# Interface mutations in a minibinder against a Methanosarcina acetyltransferase

The starting design was a 75-residue minibinder set against a GNAT family acetyltransferase from Methanosarcina. All structures and outcomes were computed predictions, and none was measured.

Target sequence, possibly one domain of the protein: MKKLRGDYRIQGEGFENQRHDKLIKYSKNFKKIFYIIKSQNQVVGYSVYYIQLTPTFQGFKKKSVVCSISIDRNFRRKGFGEKLLEESIQEMRLNKIASVLLYVNVNNTSAIKLYEKLGFRIIKETKNICGKNERCYEMELNLV

Starting binder sequence: SKQKEALKELIDFIKKLVNEYKKSGSKRLEFLKGLLPYVEDAINSDDDDDDDNIRKFKDEDGNEYSIQKLSKMDI

Predicted structure:
């Protein structure tokens, strides 16, 4: 039996890296979107995204960047992080967001597998955004 | 409004995490402290009491949980 099965279901809180402060500083002038998840009449998690405008040949398109997903330690292994991300993505599609971006340490294979299951694809490798001196994947989910 | 109450609950949740991360020395501490002003700004905006922002679900044990979009942060 799999001792780690429940842990994989909680991967949605996985932007616990040392460079989250850079994402906040980079996003300073962008509007942010917050979601909360409540269980047993209490907040047990949240997600936060910022929206950036990307120039295109026809004007601008909107991209959502995942800043953070966090689930209370005592409420993990219930799929709350995955569900929170799924619901936010569905809403973003309805609001004409063109894609969702996230950054994840290349060694966080559980989180990467979760994101791939949701339709994210690795776009490129970069450094430092997911943690100082860390190798990071930039992953993207196209919504159009 | 239900949205403002949810924002206050989110602030309390974030403050709880700040205290936990302060004790552990987590580098996520500065990220969490940086979020608080944005949530606080949302509370001070115009009230938009839209209950359709709350969606309810059941977990594997049959316990109800909900997800709420805090719509004042929308584009």
């Amino acid at each position: 039996m799999k001792k780690l099965r429940g842990d994989y279901r909680i991967q949605g809180e996985g932007f616990e890296n040392q460079r989250h402060d850079k994402l906040i500083k980079y996003s300073k002038n962008f509007k942010k979107i917050f979601y909360i998840i409540k269980s047993q009449n209490q907040v047990v998690g949240y997600s936060v995204y910022y929206i950036q405008l990307t120039p295109t040949f026809q004007g601008f398109k909107k991209k959502s960047v995942v800043c953070s997903i966090s689930i209370d330690r005592n409420f993990r292994r219930k799929g709350f992080g995955e569900k929170l991300l799924e619901e936010s993505i569905q809403e973003m599609r309805l609001n004409k967001i063109a894609s969702v971006l996230l950054y994840v340490n290349v060694n966080n294979t559980s989180a990467i597998k979760l994101y791939e299951k949701l339709g994210f694809r690795i776009i490129k490798e970069t450094k430092n955004i997911c943690g100082k001196n860390e190798r990071c994947y930039e992953m993207e989910l196209n919504l159009v | 409004s239900k949205q403002k109450e949810a924002l206050k609950e989110l602030i309390d949740f974030i403050k709880k995490l700040v205290n936990e991360y302060k004790k552990s020395g987590s580098k996520r501490l500065e990220f969490l402290k940086g979020l608080l002003p944005y949530v606080e700004d949302a509370i001070n905006s115009d009230d938009d009491d839209d209950d359709d922002n709350i969606r309810k679900f059941k977990d594997e044990d049959g316990n109800e949980y909900s997800i709420q979009k805090l719509s004042k942060m929308d584009i």

The binder's second strand paired with a target strand, with binder S66, Q68 and the adjoining loop residue L70 forming backbone hydrogen bonds to target K38, I36 and F34. Between them, binder Y65, I67 and K69 reached toward the target helix bearing F80, E87 and E91, which binder R55 and F57 also met from the first strand. The binder's two helices covered the surface around target F34 and Y46, the first through L10 and F13 and the second through L35 and V39.

Each candidate was compared with the working design, meaning the best design up to that point. All mutations were in the binder.

## The strands and the second helix

The first candidate combined G34V and L35V in the second helix, D61N in a loop and I67H in the second strand. G34 had grazed target I24, L35 had rested on target Y46 and V48, D61 had formed a salt bridge with target K78, and I67 had sat among target I37, K83, L84 and E87. The predicted effect was negative. V34 reached target I24 and H67 hydrogen-bonded to target S88, but V35 and N61 lost their predecessors' partners, and H67 left target I37 and L84. The new contacts probably did not repay the lost hydrophobic packing.

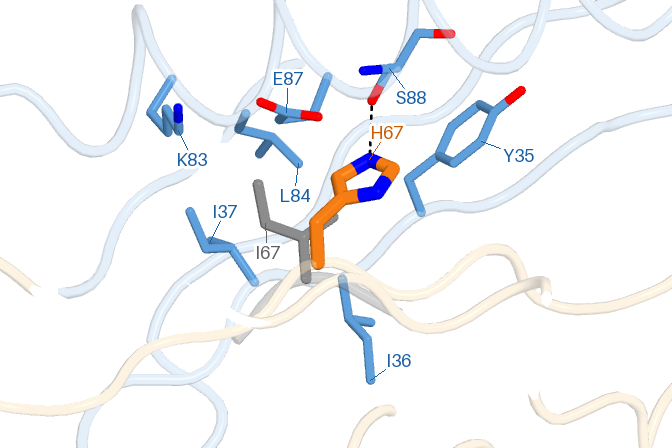
I67H, with the old side chain in gray, the new one in orange and target residues, including I37, L84, E87 and S88, in blue. Dashes in these pictures mark polar contacts in a single prediction; the description keeps to bonds found in a majority of the models.

L7A and G34A were tried with the strand mutations S66D and Q68K. L7, in the first helix, had no lasting partner, G34 lay near target I24, and S66 and Q68 paired with the target backbone. The predicted effect was strongly negative. The pairing survived, and A34 and K68 added packing on target I24 and I36, so the contacts did not explain the decline.

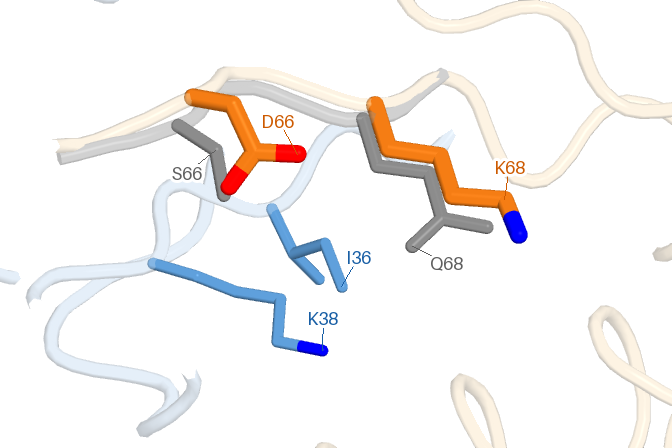
Q68K and S66D beside target I36 and K38.

F57M replaced a ring that lay against target K83 and E87, while D61S replaced the acid paired with target K78. Together they had a negative predicted effect. M57 held only target E87, the salt bridge disappeared, and binder Y65 and I67 lost target S39 and K83, respectively. A flat ring may cover the aliphatic stems of charged residues better than a flexible methionine.

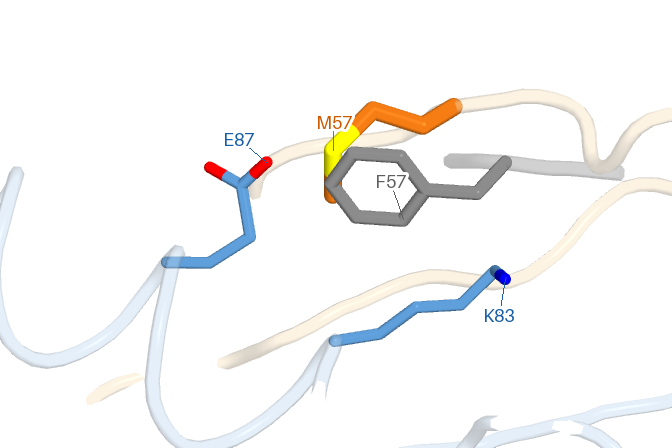
F57M with target K83 and E87.

Another candidate changed the same ring through F57Y and added L70W, where leucine had touched target F34 and I36. Its predicted effect was negative. Y57 kept its packing and gained a hydrogen bond to target E87, whereas W70 kept its backbone bond but lost target I36. The indole may have fitted poorly, although the two mutations were not separated.

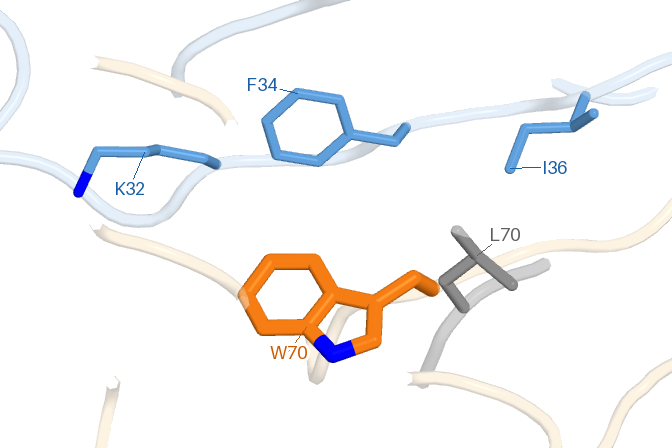
L70W near target K32, F34 and I36.

L35I and V39P in the second helix were combined with Q68K and K69D. L35 had contacted target Y46 and V48, V39 target F34, and Q68 the backbone of target I36, while K69 lay along target Y35 and formed a salt bridge with target E91. A large negative effect was predicted, and the binder could not be placed reliably. Proline may have distorted the helix, and D69 would have faced the like charge of target E91.

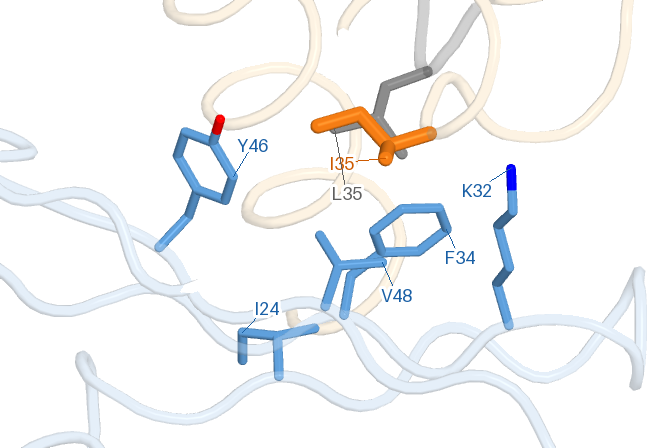
L35I and the site around target F34, Y46 and V48.

L35W, Y65E, I67K and L70I altered hydrophobic positions across the interface. Y65 had nestled against target I37, S39, F80 and K83, with I67 beside it on target I37 and L84. L35 had covered target Y46 and V48, and L70 target F34 and I36. The predicted effect was sharply negative, with no dependable binding arrangement. Placing charges against the nonpolar patch around target I37 was a plausible cause, though the other mutations could have contributed.

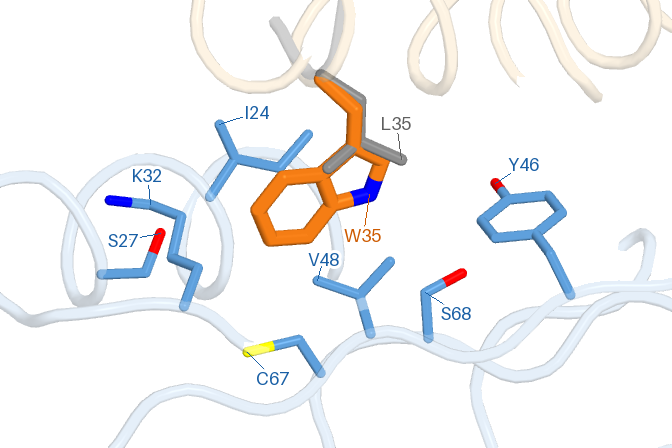
L35W and the site around target I24, Y46 and V48.

Y65M and S66W changed the tyrosine on that patch and the serine paired with target K38. Their predicted effect was strongly negative. M65 still reached target I37 and F80 but not K83, and binder F57 lost target E87. W66 preserved the backbone bond and leaned on target K38. Looser packing against the target helix may have mattered, but these shifts hardly accounted for so large a decline.

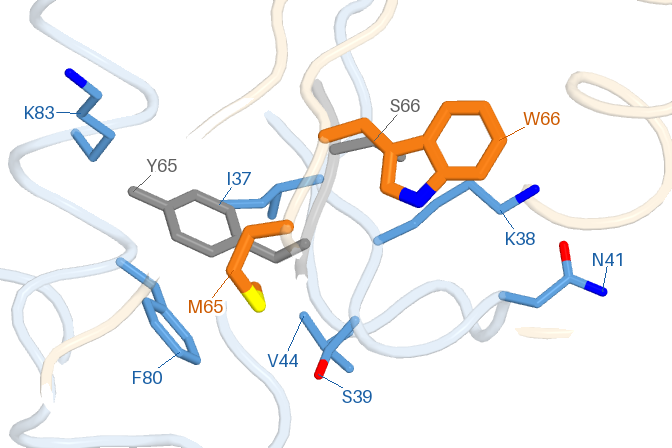
Y65M and S66W with target I37, K38, F80 and K83.

The next candidate carried A6S, L32M, R55Y and Y65W. The helical residues A6 and L32 had only brushed target I36 and Y46, R55 had formed a salt bridge with target E87, and Y65 had spanned the site from target I37 to K83. The effect was predicted to be negative. M32 settled onto target Y46, but Y55 gave up the salt bridge and W65 missed target K83. Losses along the target helix may have outweighed the gains elsewhere.

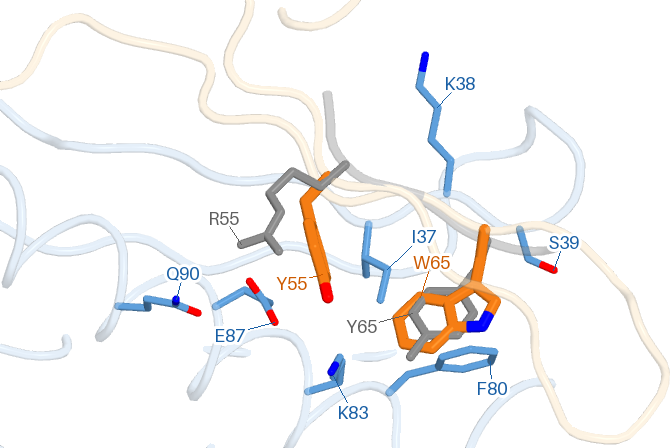
Y65W and R55Y with target I37, F80, K83 and E87.

F31Y and K69R came next. F31, in the second helix, had touched target H20, I24, C67 and S68, and K69 had engaged target Y35 and E91. The predicted effect was positive, and both mutations entered the working design. Y31 lay against target H20 and D21, while R69 retained the lysine's contacts and added target I33. Arginine plausibly offered more packing surface with the same charge, but neither mutation was tested alone. Binder N63 also gained a hydrogen bond to target Q40, and the bridge from binder D61 to target K78 vanished, suggesting that it was dispensable.

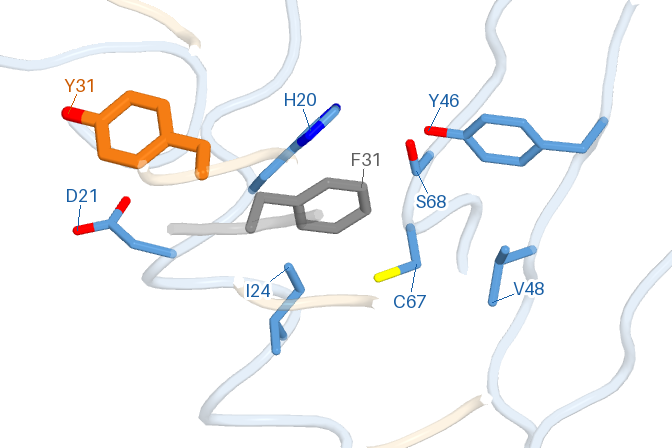
F31Y among target H20, D21, I24, C67 and S68.

## The tail, the second strand and the helices

V18I and Y21Q in the first helix were joined by Q68D and, in the C-terminal tail, M73F. V18 had no regular partner, Y21 skimmed target E16, and Q68 paired with target I36. In the working design, M73 lay among target I33, E91, M92 and N95. The predicted effect was roughly neutral, and none was retained. D68 kept the backbone bond and F73 touched the same residues as methionine, consistent with tolerance at both sites.

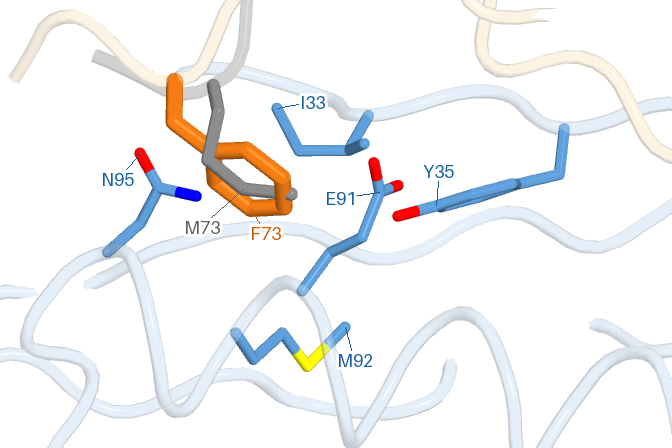
M73F among target I33, E91, M92 and N95.

L10W enlarged a first-helix residue that touched target I36 and Y46, and I75K replaced the terminal residue resting on target K62. This pair had a large negative predicted effect. W10 kept both partners, but K75 made only marginal contact, and binder Y31 lost target D21. Crowding beneath the helix or repulsion between the lysines could have been responsible.

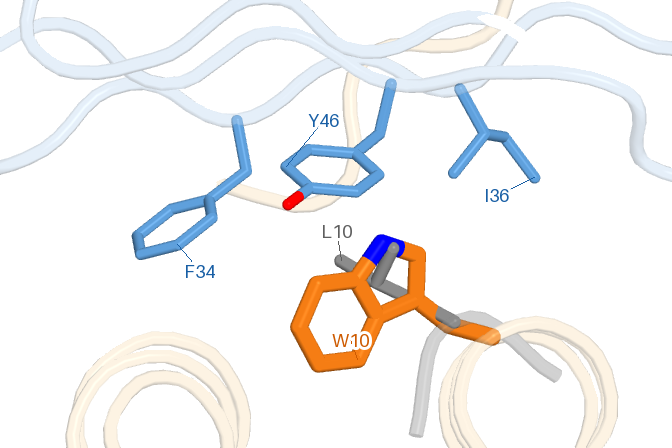
L10W against target F34, I36 and Y46.

R55H, I67V, Q68F and L70F were introduced together. R55 had bridged to target E87, I67 had contacted target I37, K83, L84 and E87, and Q68 and L70 had paired with target I36 and F34. The predicted effect proved strongly negative. Both new rings packed against the target strand with the pairing intact, and V67 kept most of its neighbours, but H55 scarcely reached target E87. The missing salt bridge was a likely contributor, as with R55Y.

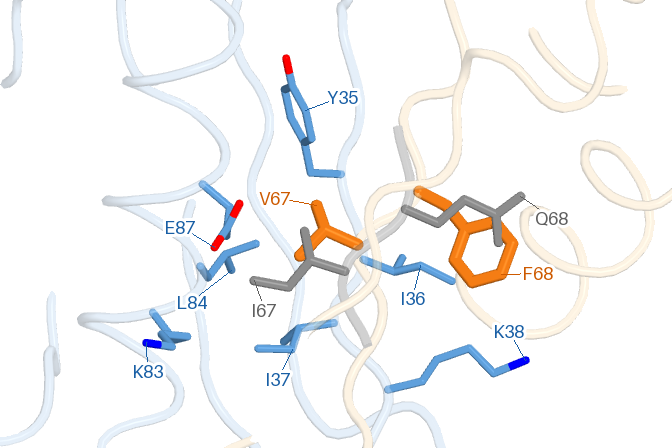
I67V and Q68F with target Y35, I36, I37, L84 and E87.

E60A changed a loop residue with no persistent target contact, and I67L reshaped the side chain between target I37 and the target helix. Essentially no effect was predicted, and the working design was unchanged. L67 kept target L84 and E87 and exchanged target I37 and K83 for Y35, suggesting that the site accepted more than one aliphatic shape.

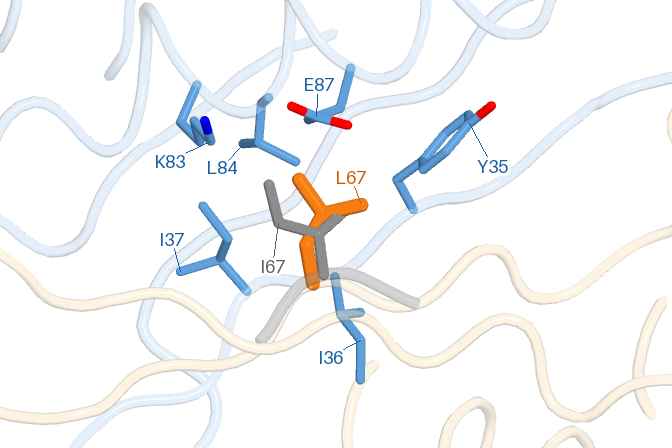
I67L among target Y35, I37, K83, L84 and E87.

L29A and E30K, at second-helix positions without stable target contacts, accompanied I67V and M73F. I67 had occupied its site by target I37 and L84, and M73 had met target I33, E91, M92 and N95. The combination had a positive predicted effect, and all four mutations were carried forward. V67 touched target I37 and E87, F73 kept the methionine's partners, and binder L10 regained target F34. The source of the gain was unclear, since I67V and M73F had each appeared in candidates that did not improve. The helix mutations may have acted indirectly.

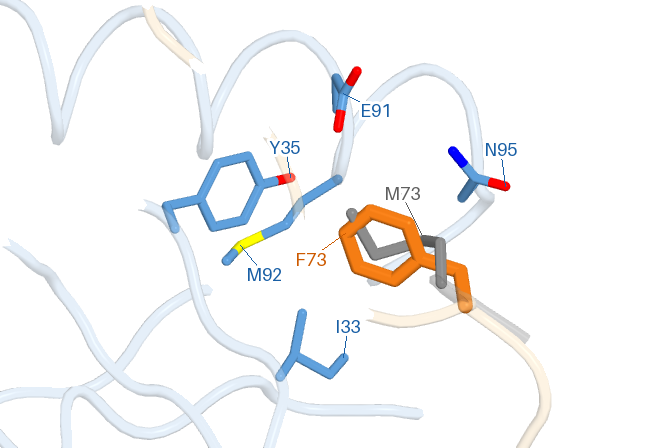
M73F with target I33, Y35, E91, M92 and N95.

## The first helix

F13W was paired with R69F. F13 had lain across target V43, V44, G45, Y46 and D72, while R69 had contacted target I33, Y35 and E91. The predicted effect was heavily negative. W13 kept those neighbours and hydrogen-bonded to the backbone of target V43, but binder K16 lost its salt bridge to target D72. F69 lost target I33 and could not pair with the charge of target E91. The two broken salt bridges offered a likely explanation.

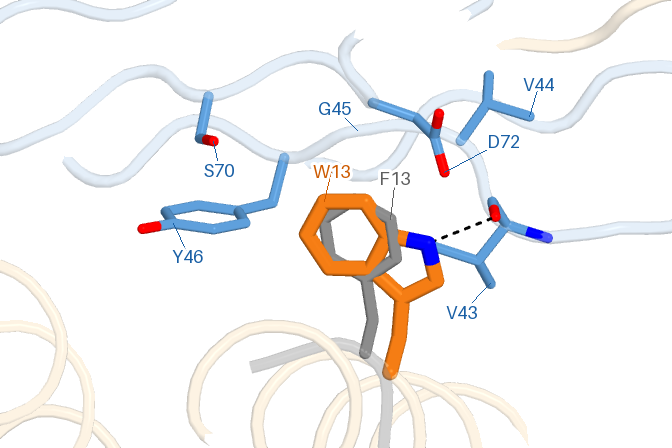
F13W over target V43, V44, G45, Y46 and D72.

L10H replaced the leucine now covering target F34, I36 and Y46, and S26Q altered a loop residue with no settled partner. A strongly negative effect was predicted. H10 retained only target I36, Q26 just reached target R73, and the binder's tail lost its bonds to target K31. A polar imidazole probably suited this hydrophobic surface poorly. Together with L10W, the result suggested that both size and polarity mattered here.

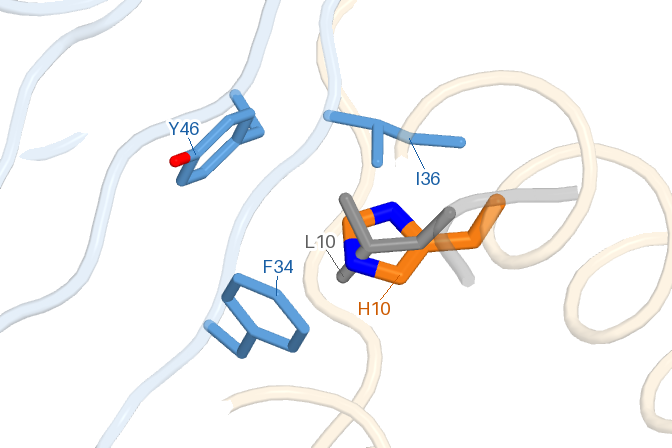
L10H beside target F34, I36 and Y46.

F13Y, F57V, Q68M and I75L formed another candidate. F13 had covered target V43 through Y46, F57 had met target K83 and E87, Q68 had paired with target I36, and I75 had touched target I51. The predicted effect was negative. Y13 hydrogen-bonded to the backbone of target D72 but left target G45, M68 kept the pairing, and L75 spread onto target K31, L53 and K62. V57 largely withdrew from the target helix, and binder E64 lost its backbone pairing with target Q40, losses that may have outweighed the additions.

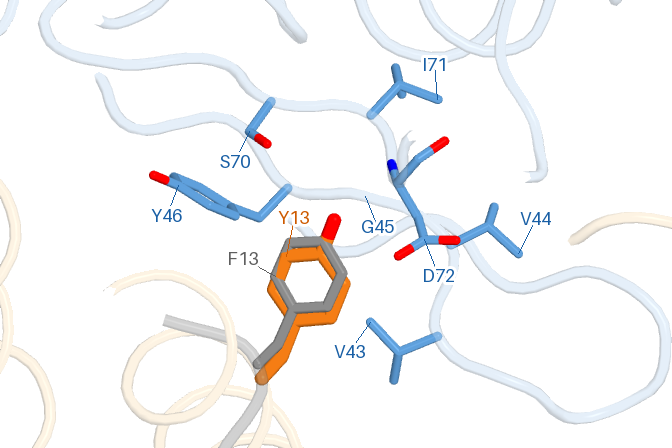
F13Y with target V43, V44, G45, Y46 and D72.

## The whole interface

The best design overall carried F31Y and K69R together with L29A, E30K, I67V and M73F. It was predicted to improve on the starting design, and its interface was modelled with confidence.

Final binder sequence: SKQKEALKELIDFIKKLVNEYKKSGSKRAKYLKGLLPYVEDAINSDDDDDDDNIRKFKDEDGNEYSVQRLSKFDI

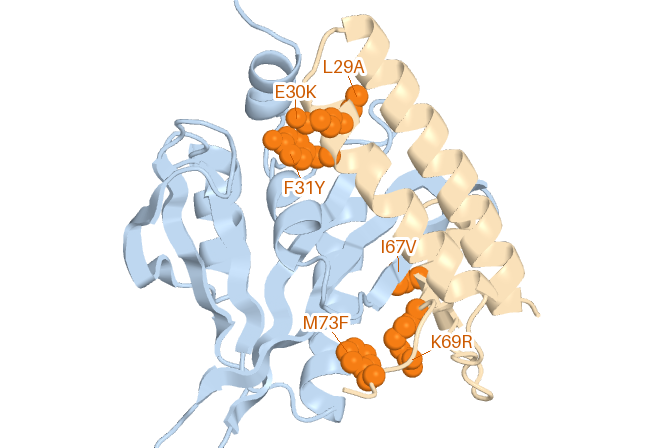
The final complex, with the target in pale blue, the binder in pale orange and the side chains that differ from the start as orange spheres.

Because every candidate carried several mutations, preferences at single positions remained inferences. The predictions favored a binder that paired with the target's strand through the backbone at positions 64, 66, 68 and 70. Toward the target helix, they favored F57, Y65 and an aliphatic residue at 67, flanked by positive charges at 55 and 69 facing target E87 and E91. On the surface around target F34, I36 and Y46, they favored leucines at binder positions 10, 35 and 70 and phenylalanine at 13. Tyrosine suited binder position 31, and either methionine or phenylalanine fitted at 73.

The predictions disfavored candidates that put polar or charged residues at binder positions 10, 65 or 67, removed the charge at 55 or 69, placed proline in the second helix, or introduced tryptophan at already occupied sites. Extra hydrogen bonds often accompanied a decline, and what the predictions favored instead was conservative change at the interface that preserved the strand pairing, the hydrophobic fit and the salt bridges to target E87 and E91.